# A nanobody against an archaeal thioredoxin domain, one variant at a time

The surface covered by this nanobody lay mostly on the helices of a thioredoxin domain-containing protein from Archaea. One helix offered acidic side chains at one end and a run of hydrophobic ones further along. Next to it were a methionine and a phenylalanine from another part of the chain, and a lysine on a nearby strand.

Target sequence: MYDGTDQGYPKILFFSSTHCGPCAPIAEVLKRINFSMFGKKLRIEKISIDIDENRELTQKYQITSVPTLIIADKRLSVNITEEEIIDAVLYAFISSVKI

Starting nanobody: EVQLVESGGGLVQPGGSLRLSCAASGFTSRYSLDYWVRQAPGKGLEWVATITSLGGDTYYVDSVKGRFTISRDNAKKSLYLQMNSLRAEDTAVYYCARLSLEPSSSGLYFELVNYRGQGTLVTVSS

This is the structural model for those sequences.
Amino acid sequence: MYDGTDQGYPKILFFSSTHCGPCAPIAEVLKRINFSMFGKKLRIEKISIDIDENRELTQKYQITSVPTLIIADKRLSVNITEEEIIDAVLYAFISSVKI
Amino acid sequence: EVQLVESGGGLVQPGGSLRLSCAASGFTSRYSLDYWVRQAPGKGLEWVATITSLGGDTYYVDSVKGRFTISRDNAKKSLYLQMNSLRAEDTAVYYCARLSLEPSSSGLYFELVNYRGQGTLVTVSS
Repeated sequence: MYDGTDQGYPKILFFSSTHCGPCAPIAEVLKRINFSMFGKKLRIEKISIDIDENRELTQKYQITSVPTLIIADKRLSVNITEEEIIDAVLYAFISSVKI
Repeated sequence: EVQLVESGGGLVQPGGSLRLSCAASGFTSRYSLDYWVRQAPGKGLEWVATITSLGGDTYYVDSVKGRFTISRDNAKKSLYLQMNSLRAEDTAVYYCARLSLEPSSSGLYFELVNYRGQGTLVTVSS
């Protein structure tokens, strides 16, 4: 049985902007799956590309569109689905687990 | 009841090929991913390859890239590992595994559960 909950839970970087219509549905999906499936243990960091303080992170991850999610080493953008997000979270558990 | 059963192991010469199969039964959650790990004699478990259940993305440890291919047949509920260009260092017991996000027994939350089969031995020797 896998039991690496604190060590295995990925951080999710959620790049957004102030005027991003498609960002709201993604924010809702993230909140819902975190509550209903992951016990509120996902750490979701919302990063607005509009804010100068976030310019370095936006450039580091080479963000060219919003919404963009970074989950471990996975990048999700353009027509992001709930299923893709769940797959990326599950893969992050495998990639971080010391076997 | 949940089961993962490996088959297809055996003795093969260096440079040869084998195809491992894994039959999965009793699983009800659609939120999972399948992977192979191996254990060489006297060593710990090493992750080999992963396929995601929903997206079908594949990932490999560097030492097998270009030689091994993971695949899945959802209709047959089977996971496969095609192993080509086998080397002596690939000798190991190979286990199929599944990381599954499942409703808890109370039904109030989900839990991550990792399943692993009994293994199938692959020996690569001249």

Residues are numbered sequentially along each chain, so the nanobody's numbers follow no antibody scheme. Every structure and every effect on binding described here was computed, and should be read as a plausible guess rather than a measurement.

At the start, all three of the nanobody's binding loops reached the target. CDR1 lay against the target's M37, I86, L90, Y91 and I94, and formed a salt bridge with its E83. CDR2 covered target E83 and D87 and extended to K74 and Y91, while CDR3 met target M37, F38, L90, F93 and I94. At each step, a script made one or more substitutions in the reference, meaning the best design up to that point.

## CDR1 and CDR3 around target M37 and F93

Step 1 made Y31H+S53M+L101Y in the nanobody. Y31 in CDR1 had rested against target M37 and I86, S53 in CDR2 had only grazed target D87, and L101 in CDR3 had touched target M37 and F38. The modelled interaction became far weaker, and the starting design remained the reference. The variant could not be placed reliably on the target, leaving no new contacts to inspect. A more polar ring at 31 or a bulkier one at 101 may have disturbed the fit around the methionine, but the three substitutions could not be judged separately.

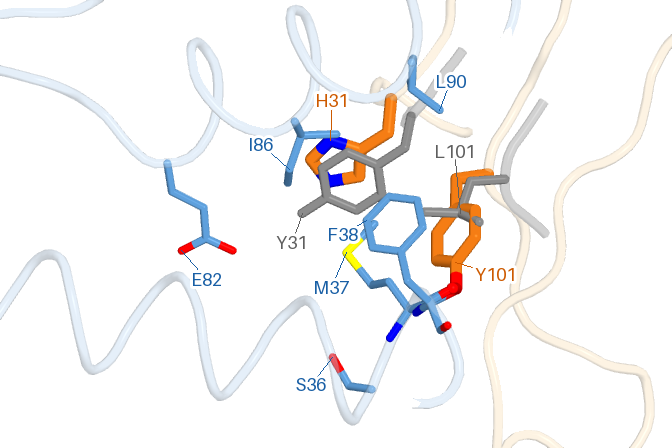
Nanobody substitutions L101Y and Y31H, with old side chains in gray, new ones in orange, and target residues including M37, F38 and I86 in blue. The close-ups each come from a single predicted structure, whose polar contacts are dashed; the text goes by what most predictions agree on, which may be fewer bonds.

Step 2 tried L112P in CDR3, where the leucine had leaned on target F93. This made the modelled interaction much stronger, and the variant became the reference. Proline kept the contact with F93, and the differences appeared elsewhere in the loop: L99 reached target F93, Y109 reached target G39, and L101 exchanged target M37 for L90. Because proline's ring restricts the backbone, it probably favored a loop shape that brought its neighbors onto the surface.

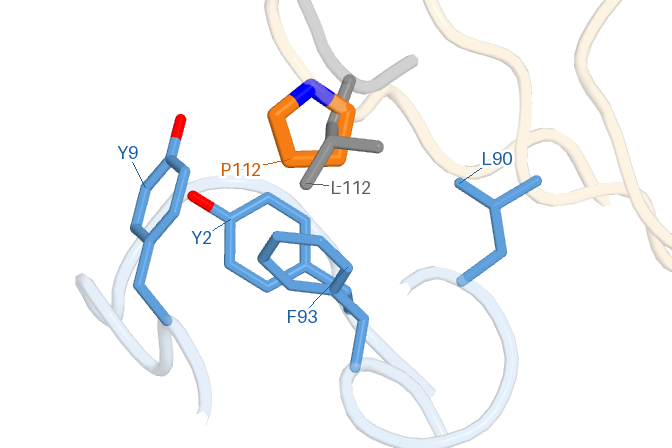
L112P beside target Y2, Y9, L90 and F93.

## CDR1 and CDR2 along the main helix

Step 3 introduced L54K in CDR2. The leucine had lain against target E83, I86 and D87, with a hydrogen bond from its backbone to D87. The predicted strength was essentially unchanged, so the reference kept leucine. Lysine retained only the contact with target E83. A positive charge near these acids may have compensated for the lost packing, although no salt bridge appeared.

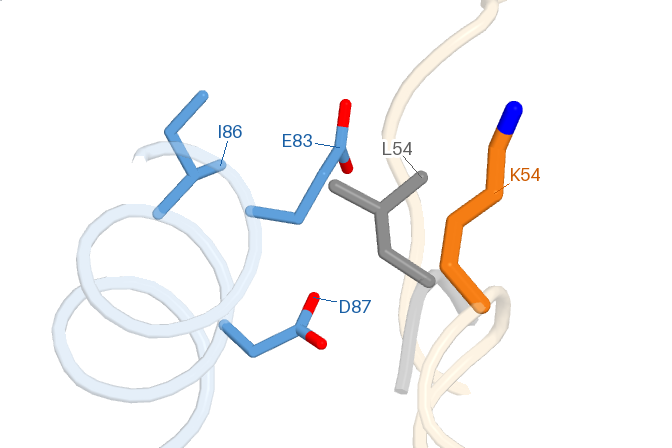
L54K with target E83, I86 and D87.

In step 4, Y35D replaced a CDR1 tyrosine that had sat against target I94. The modelled interaction weakened sharply, and the substitution was dropped. No dependable bound arrangement emerged. Aspartate is short and charged, so it probably left the isoleucine uncovered while being costly to bury itself.

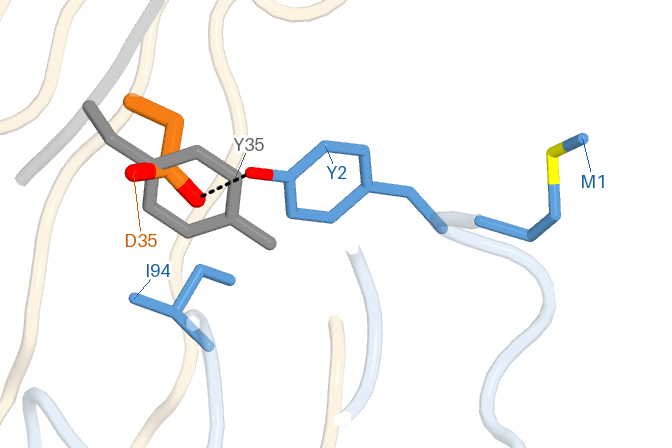
Y35D near target M1, Y2 and I94.

Step 5 combined Y35L+T52V+G56A. The nanobody's Y35 had touched target I94, T52 had both contacted and hydrogen-bonded to target D87, and G56 had made no consistent contact. The result was a weaker modelled interaction, and the reference stood.

L35 still reached target I94, and V52 touched target D87 and Y91, but valine has no hydroxyl to supply the hydrogen bond. Elsewhere, nanobody Y59 lost its packing against target K74, and L99 came away from target L90 and I94. The missing hydrogen bond was one plausible cause, though the smaller side chain at 35 or the loss of a flexible glycine could also have mattered.

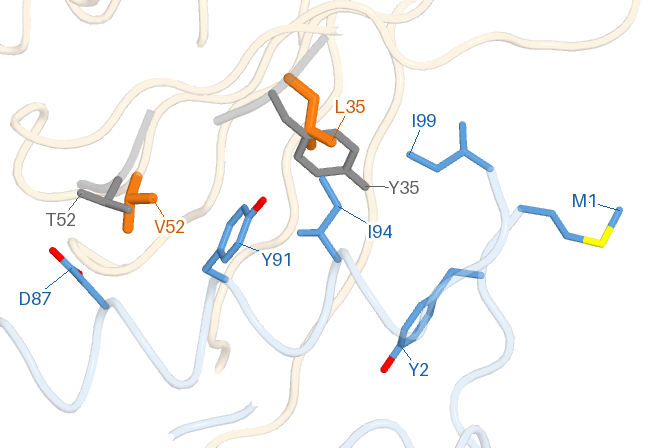
T52V and Y35L among target residues including D87, Y91 and I94.

Step 6 tested Y31L alone, replacing the CDR1 ring that had contacted target M37 and I86. The computed interaction came out far weaker, so tyrosine stayed. Leucine held on to M37 but no longer reached I86, and the nanobody's framework residue L45 lost contact with target I99. Hydrophobicity alone seemed insufficient here. The site probably needed tyrosine's length and flat surface to span the two target residues, a reading also consistent with the histidine variant in step 1.

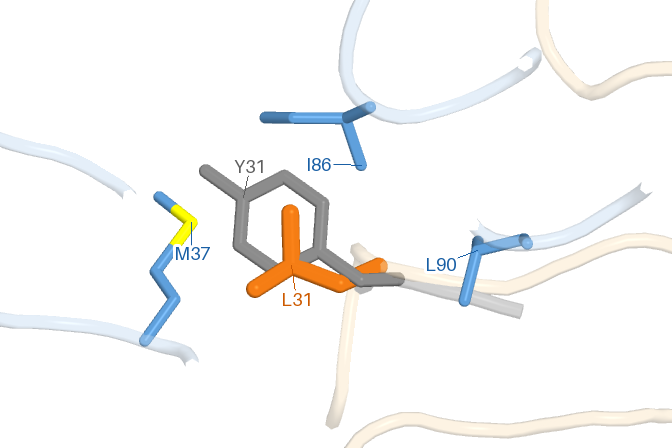
Y31L next to target M37, I86 and L90.

## CDR3 over target L90 and F93

Step 7 brought together S53K+P112Y+N114F. In the reference, P112 had rested on target F93, while S53 and N114 had made only glancing contact with target D87 and I94, respectively. The modelled interaction got much weaker, and none of the three was kept.

The new aromatic residues nevertheless found partners. Y112 touched target G8, Y9, L90 and F93 and hydrogen-bonded to the G8 backbone, and F114 met target F93 and I94. K53 stayed at the margin. Nanobody D57 gained a salt bridge with target K74, while Y109 lost target G39. These contacts did little to explain the outcome, which may have reflected a loop no longer shaped by proline.

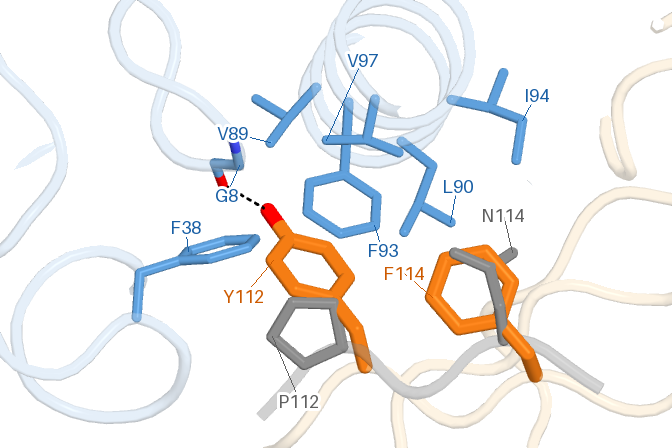
P112Y and N114F with target residues including G8, L90, F93 and I94.

Step 8 made L54N+L101V+P112I. L54 had covered target E83, I86 and D87, with its backbone bonded to D87; L101 had touched target F38 and L90; and P112 had touched target F93. A large weakening of the predicted interaction followed, leaving the reference in place.

N54 was left with a hydrogen bond to target E83, V101 traded target F38 for M37, and I112 spread across target Y9, F38, L90 and F93. A backbone hydrogen bond between nanobody F110 and target M37 disappeared. Wider contact at 112 had again accompanied a poorer result, although either leucine replacement could have shared responsibility.

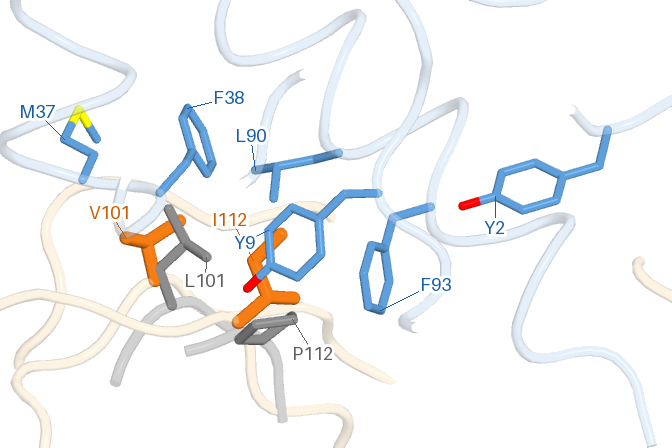
P112I and L101V facing target residues including Y9, M37, F38, L90 and F93.

Step 9 changed only the proline that lay on target F93, through P112S. The modelled interaction was far weaker, and proline was retained. The nanobody no longer had a well-defined position on the target. Serine offers neither proline's rigidity nor its nonpolar surface. Since the nonpolar leucine had also done much worse than proline, backbone shape was the likelier explanation.

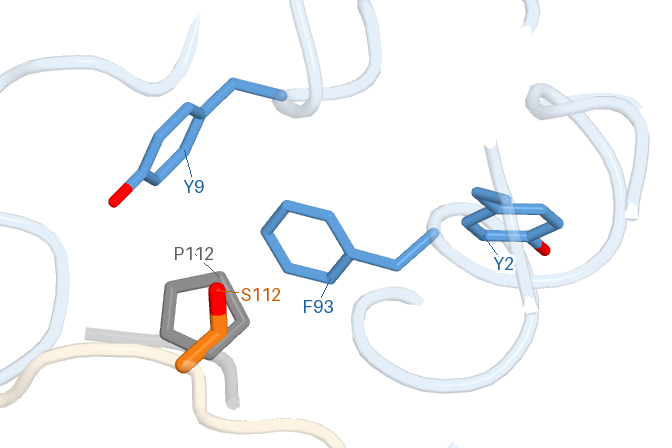
P112S alongside target Y2, Y9 and F93.

## The acidic patch and the target's loops

Step 10 put a side chain into CDR2 with G55T. The glycine had contributed just a backbone hydrogen bond to target D87. The modelled interaction grew stronger, and this design became the reference. Threonine preserved the backbone bond, added a side-chain hydrogen bond to D87, and settled against target E83 and E84. Covering more of the acidic patch apparently outweighed the contacts lost between nanobody L45 and target I99, and between nanobody L99 and target I94.

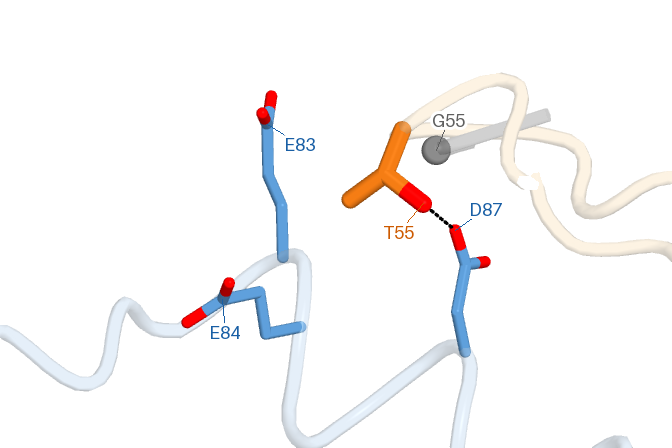
G55T at target E83, E84 and D87.

Step 11 was N114D, at a CDR3 asparagine that had only brushed target Y2 and I94. The computed interaction held about level, and the reference did not change. Aspartate touched target M1 and hydrogen-bonded to the backbone of target Y2. A bond to a potentially mobile chain end, in competition with water, may have been worth little.

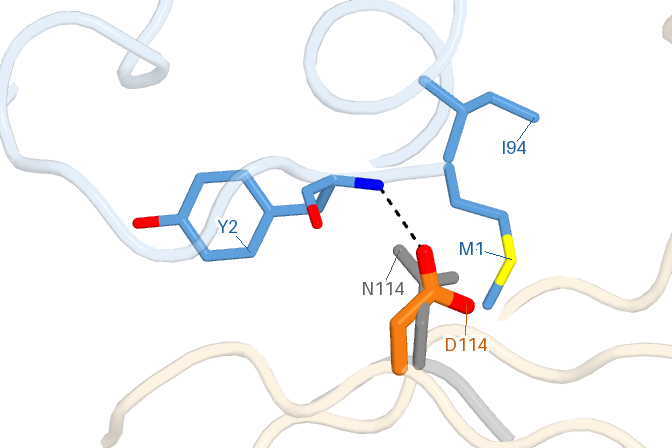
N114D close to target M1, Y2 and I94.

Step 12 applied T55V+Y109T+N114D. T55 had contacted target E83 and E84 and bonded to D87 through both backbone and side chain. Y109 had lain against target M37 and G39, and N114 had skimmed target Y2 and I94. Together the substitutions strengthened the modelled interaction, and all three were carried forward in the new reference.

V55 gave up the side-chain hydrogen bond but kept the backbone one, and fitted against target E83, E84 and D87. T109 hydrogen-bonded to the backbone of target G39, and D114 to that of target Y2. Nanobody L101 regained target M37, while F110 lost its backbone bond to that residue. Because N114D alone had made little difference, the gain probably came from position 55, position 109 or the combination.

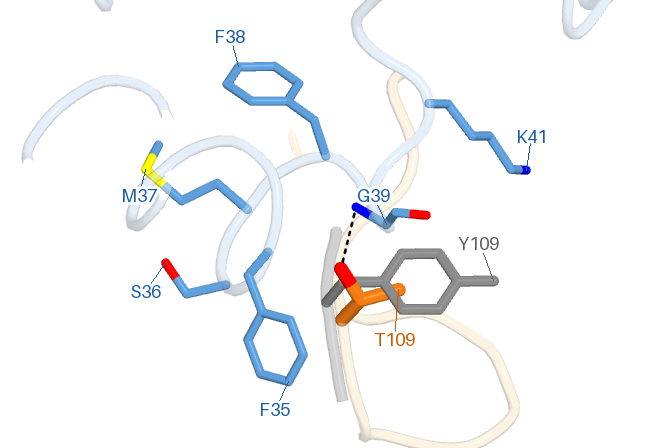
Y109T beside the target stretch from F35 to G39, along with K41.

## The hydrophobic center and its rim

In step 13, F110Y added a hydroxyl to a CDR3 ring that had touched target M37. The modelled interaction was about as strong as before, and phenylalanine stayed. Tyrosine made the same contact, suggesting that the shared ring did the work and the hydroxyl was simply tolerated.

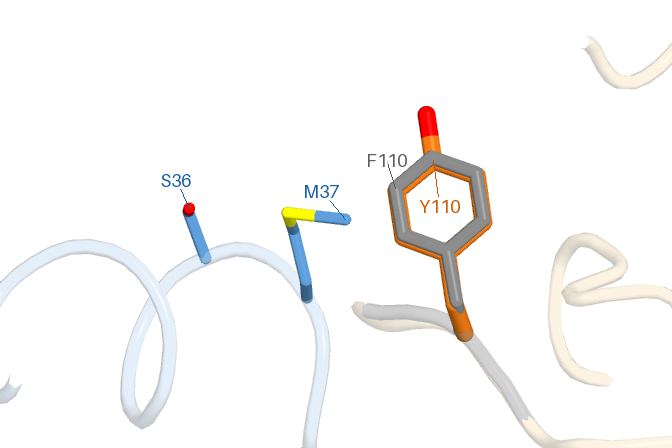
F110Y with target S36 and M37.

Step 14 made L33W in CDR1, where leucine had nestled among target L90, Y91 and I94. Predicted binding weakened greatly, and the variant was set aside. It could not be assigned a trustworthy position on the target. Those target residues lie on neighboring turns of one helix, and tryptophan was probably too large to fit against them without pushing the proteins apart.

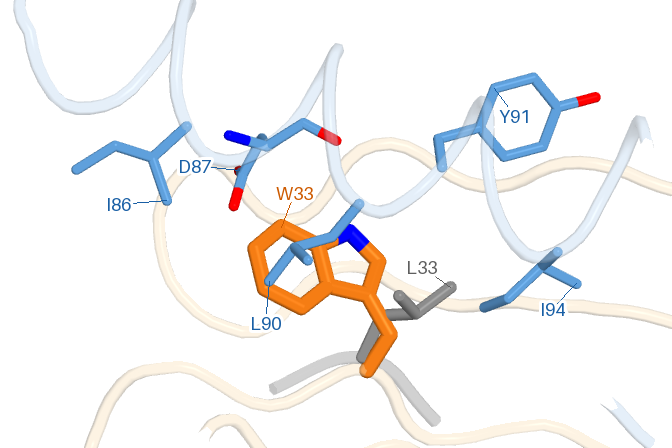
L33W against target I86, D87, L90, Y91 and I94.

## CDR2 from target K74 to the acidic patch

Step 15 tried Y59M, at a tyrosine that had touched target K74 and Y91. There was no appreciable change in the modelled interaction, so the reference remained. Methionine kept Y91 but not K74, and nanobody V55 lost its packing against target D87. A flexible nonpolar side chain seemed able to cover the target's tyrosine about as well as a ring did.

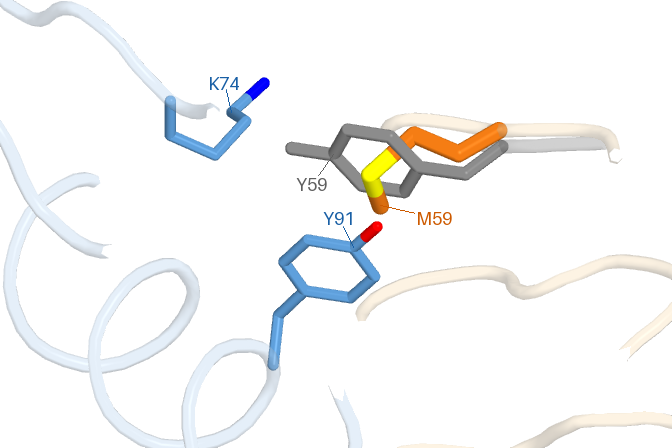
Y59M near target K74 and Y91.

Step 16 combined S32M+T52V+V55L. S32 had been in marginal contact with target L90, and T52 had touched and hydrogen-bonded to target D87. V55 had covered target E83, E84 and D87, with its backbone bonded to D87. The modelled interaction got weaker, and the substitutions were not kept.

M32 remained marginal, V52 touched D87 without a hydrogen bond, and L55 stopped packing against D87 while keeping its other contacts. The salt bridge from nanobody D57 to target K74 also vanished. Both variants containing T52V had fared worse, which suggested a role for the threonine hydroxyl, though that substitution was never tested alone.

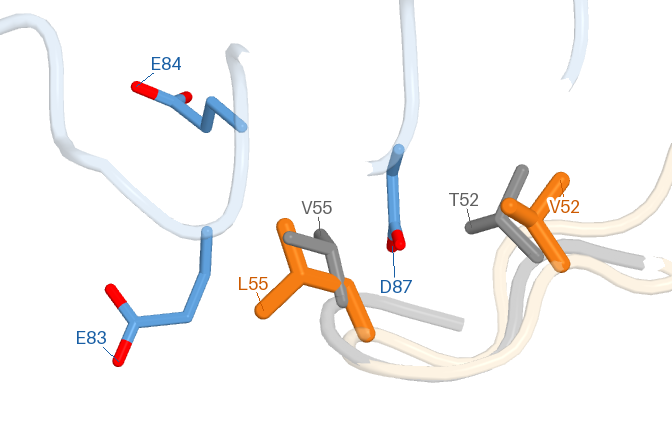
V55L and T52V with target E83, E84 and D87.

## The whole interface

The best design in the series was the reference from step 12. It differed from the start by G55V+Y109T+L112P+N114D, with a far stronger modelled interaction and a confidently predicted interface.

Final nanobody: EVQLVESGGGLVQPGGSLRLSCAASGFTSRYSLDYWVRQAPGKGLEWVATITSLVGDTYYVDSVKGRFTISRDNAKKSLYLQMNSLRAEDTAVYYCARLSLEPSSSGLTFEPVDYRGQGTLVTVSS

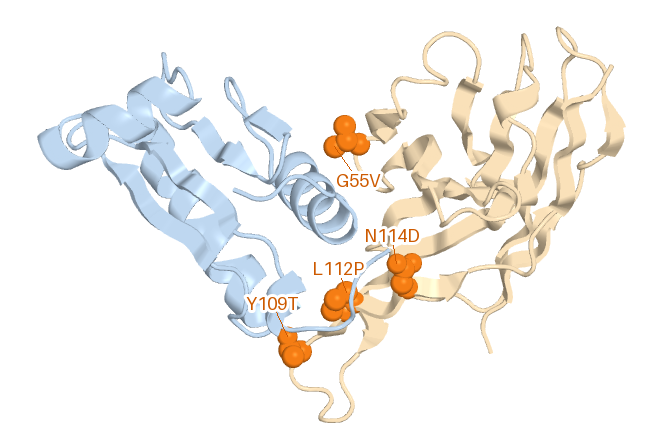
The final complex, with the target in pale blue, the nanobody in pale orange, and side chains that differ from the start as orange spheres.

On the target's hydrophobic surface, the predictions favored closely fitted side chains. The clearest cases were tyrosine at nanobody position 31 spanning target M37 and I86, leucine at 33 against target L90, Y91 and I94, and tyrosine at 35 over target I94. In CDR3 they strongly favored proline at 112 beside target F93, with leucines at 99 and 101 covering the neighboring nonpolar surface.

At the acidic patch, they favored a small branched residue, threonine or valine, at nanobody position 55, and probably a hydroxyl at 52 for target D87. The best design also paired its D57 with target K74 and bonded to the target backbone through T109 and D114, though none of these was shown to help alone. Lysine at 54, methionine at 59 and tyrosine at 110 were tolerated.

The changes to avoid, according to the predictions, were a shorter side chain at nanobody position 31, a bulky ring at 33, a negative charge at 35, and giving up the proline at 112, even for a residue that touched more of the target.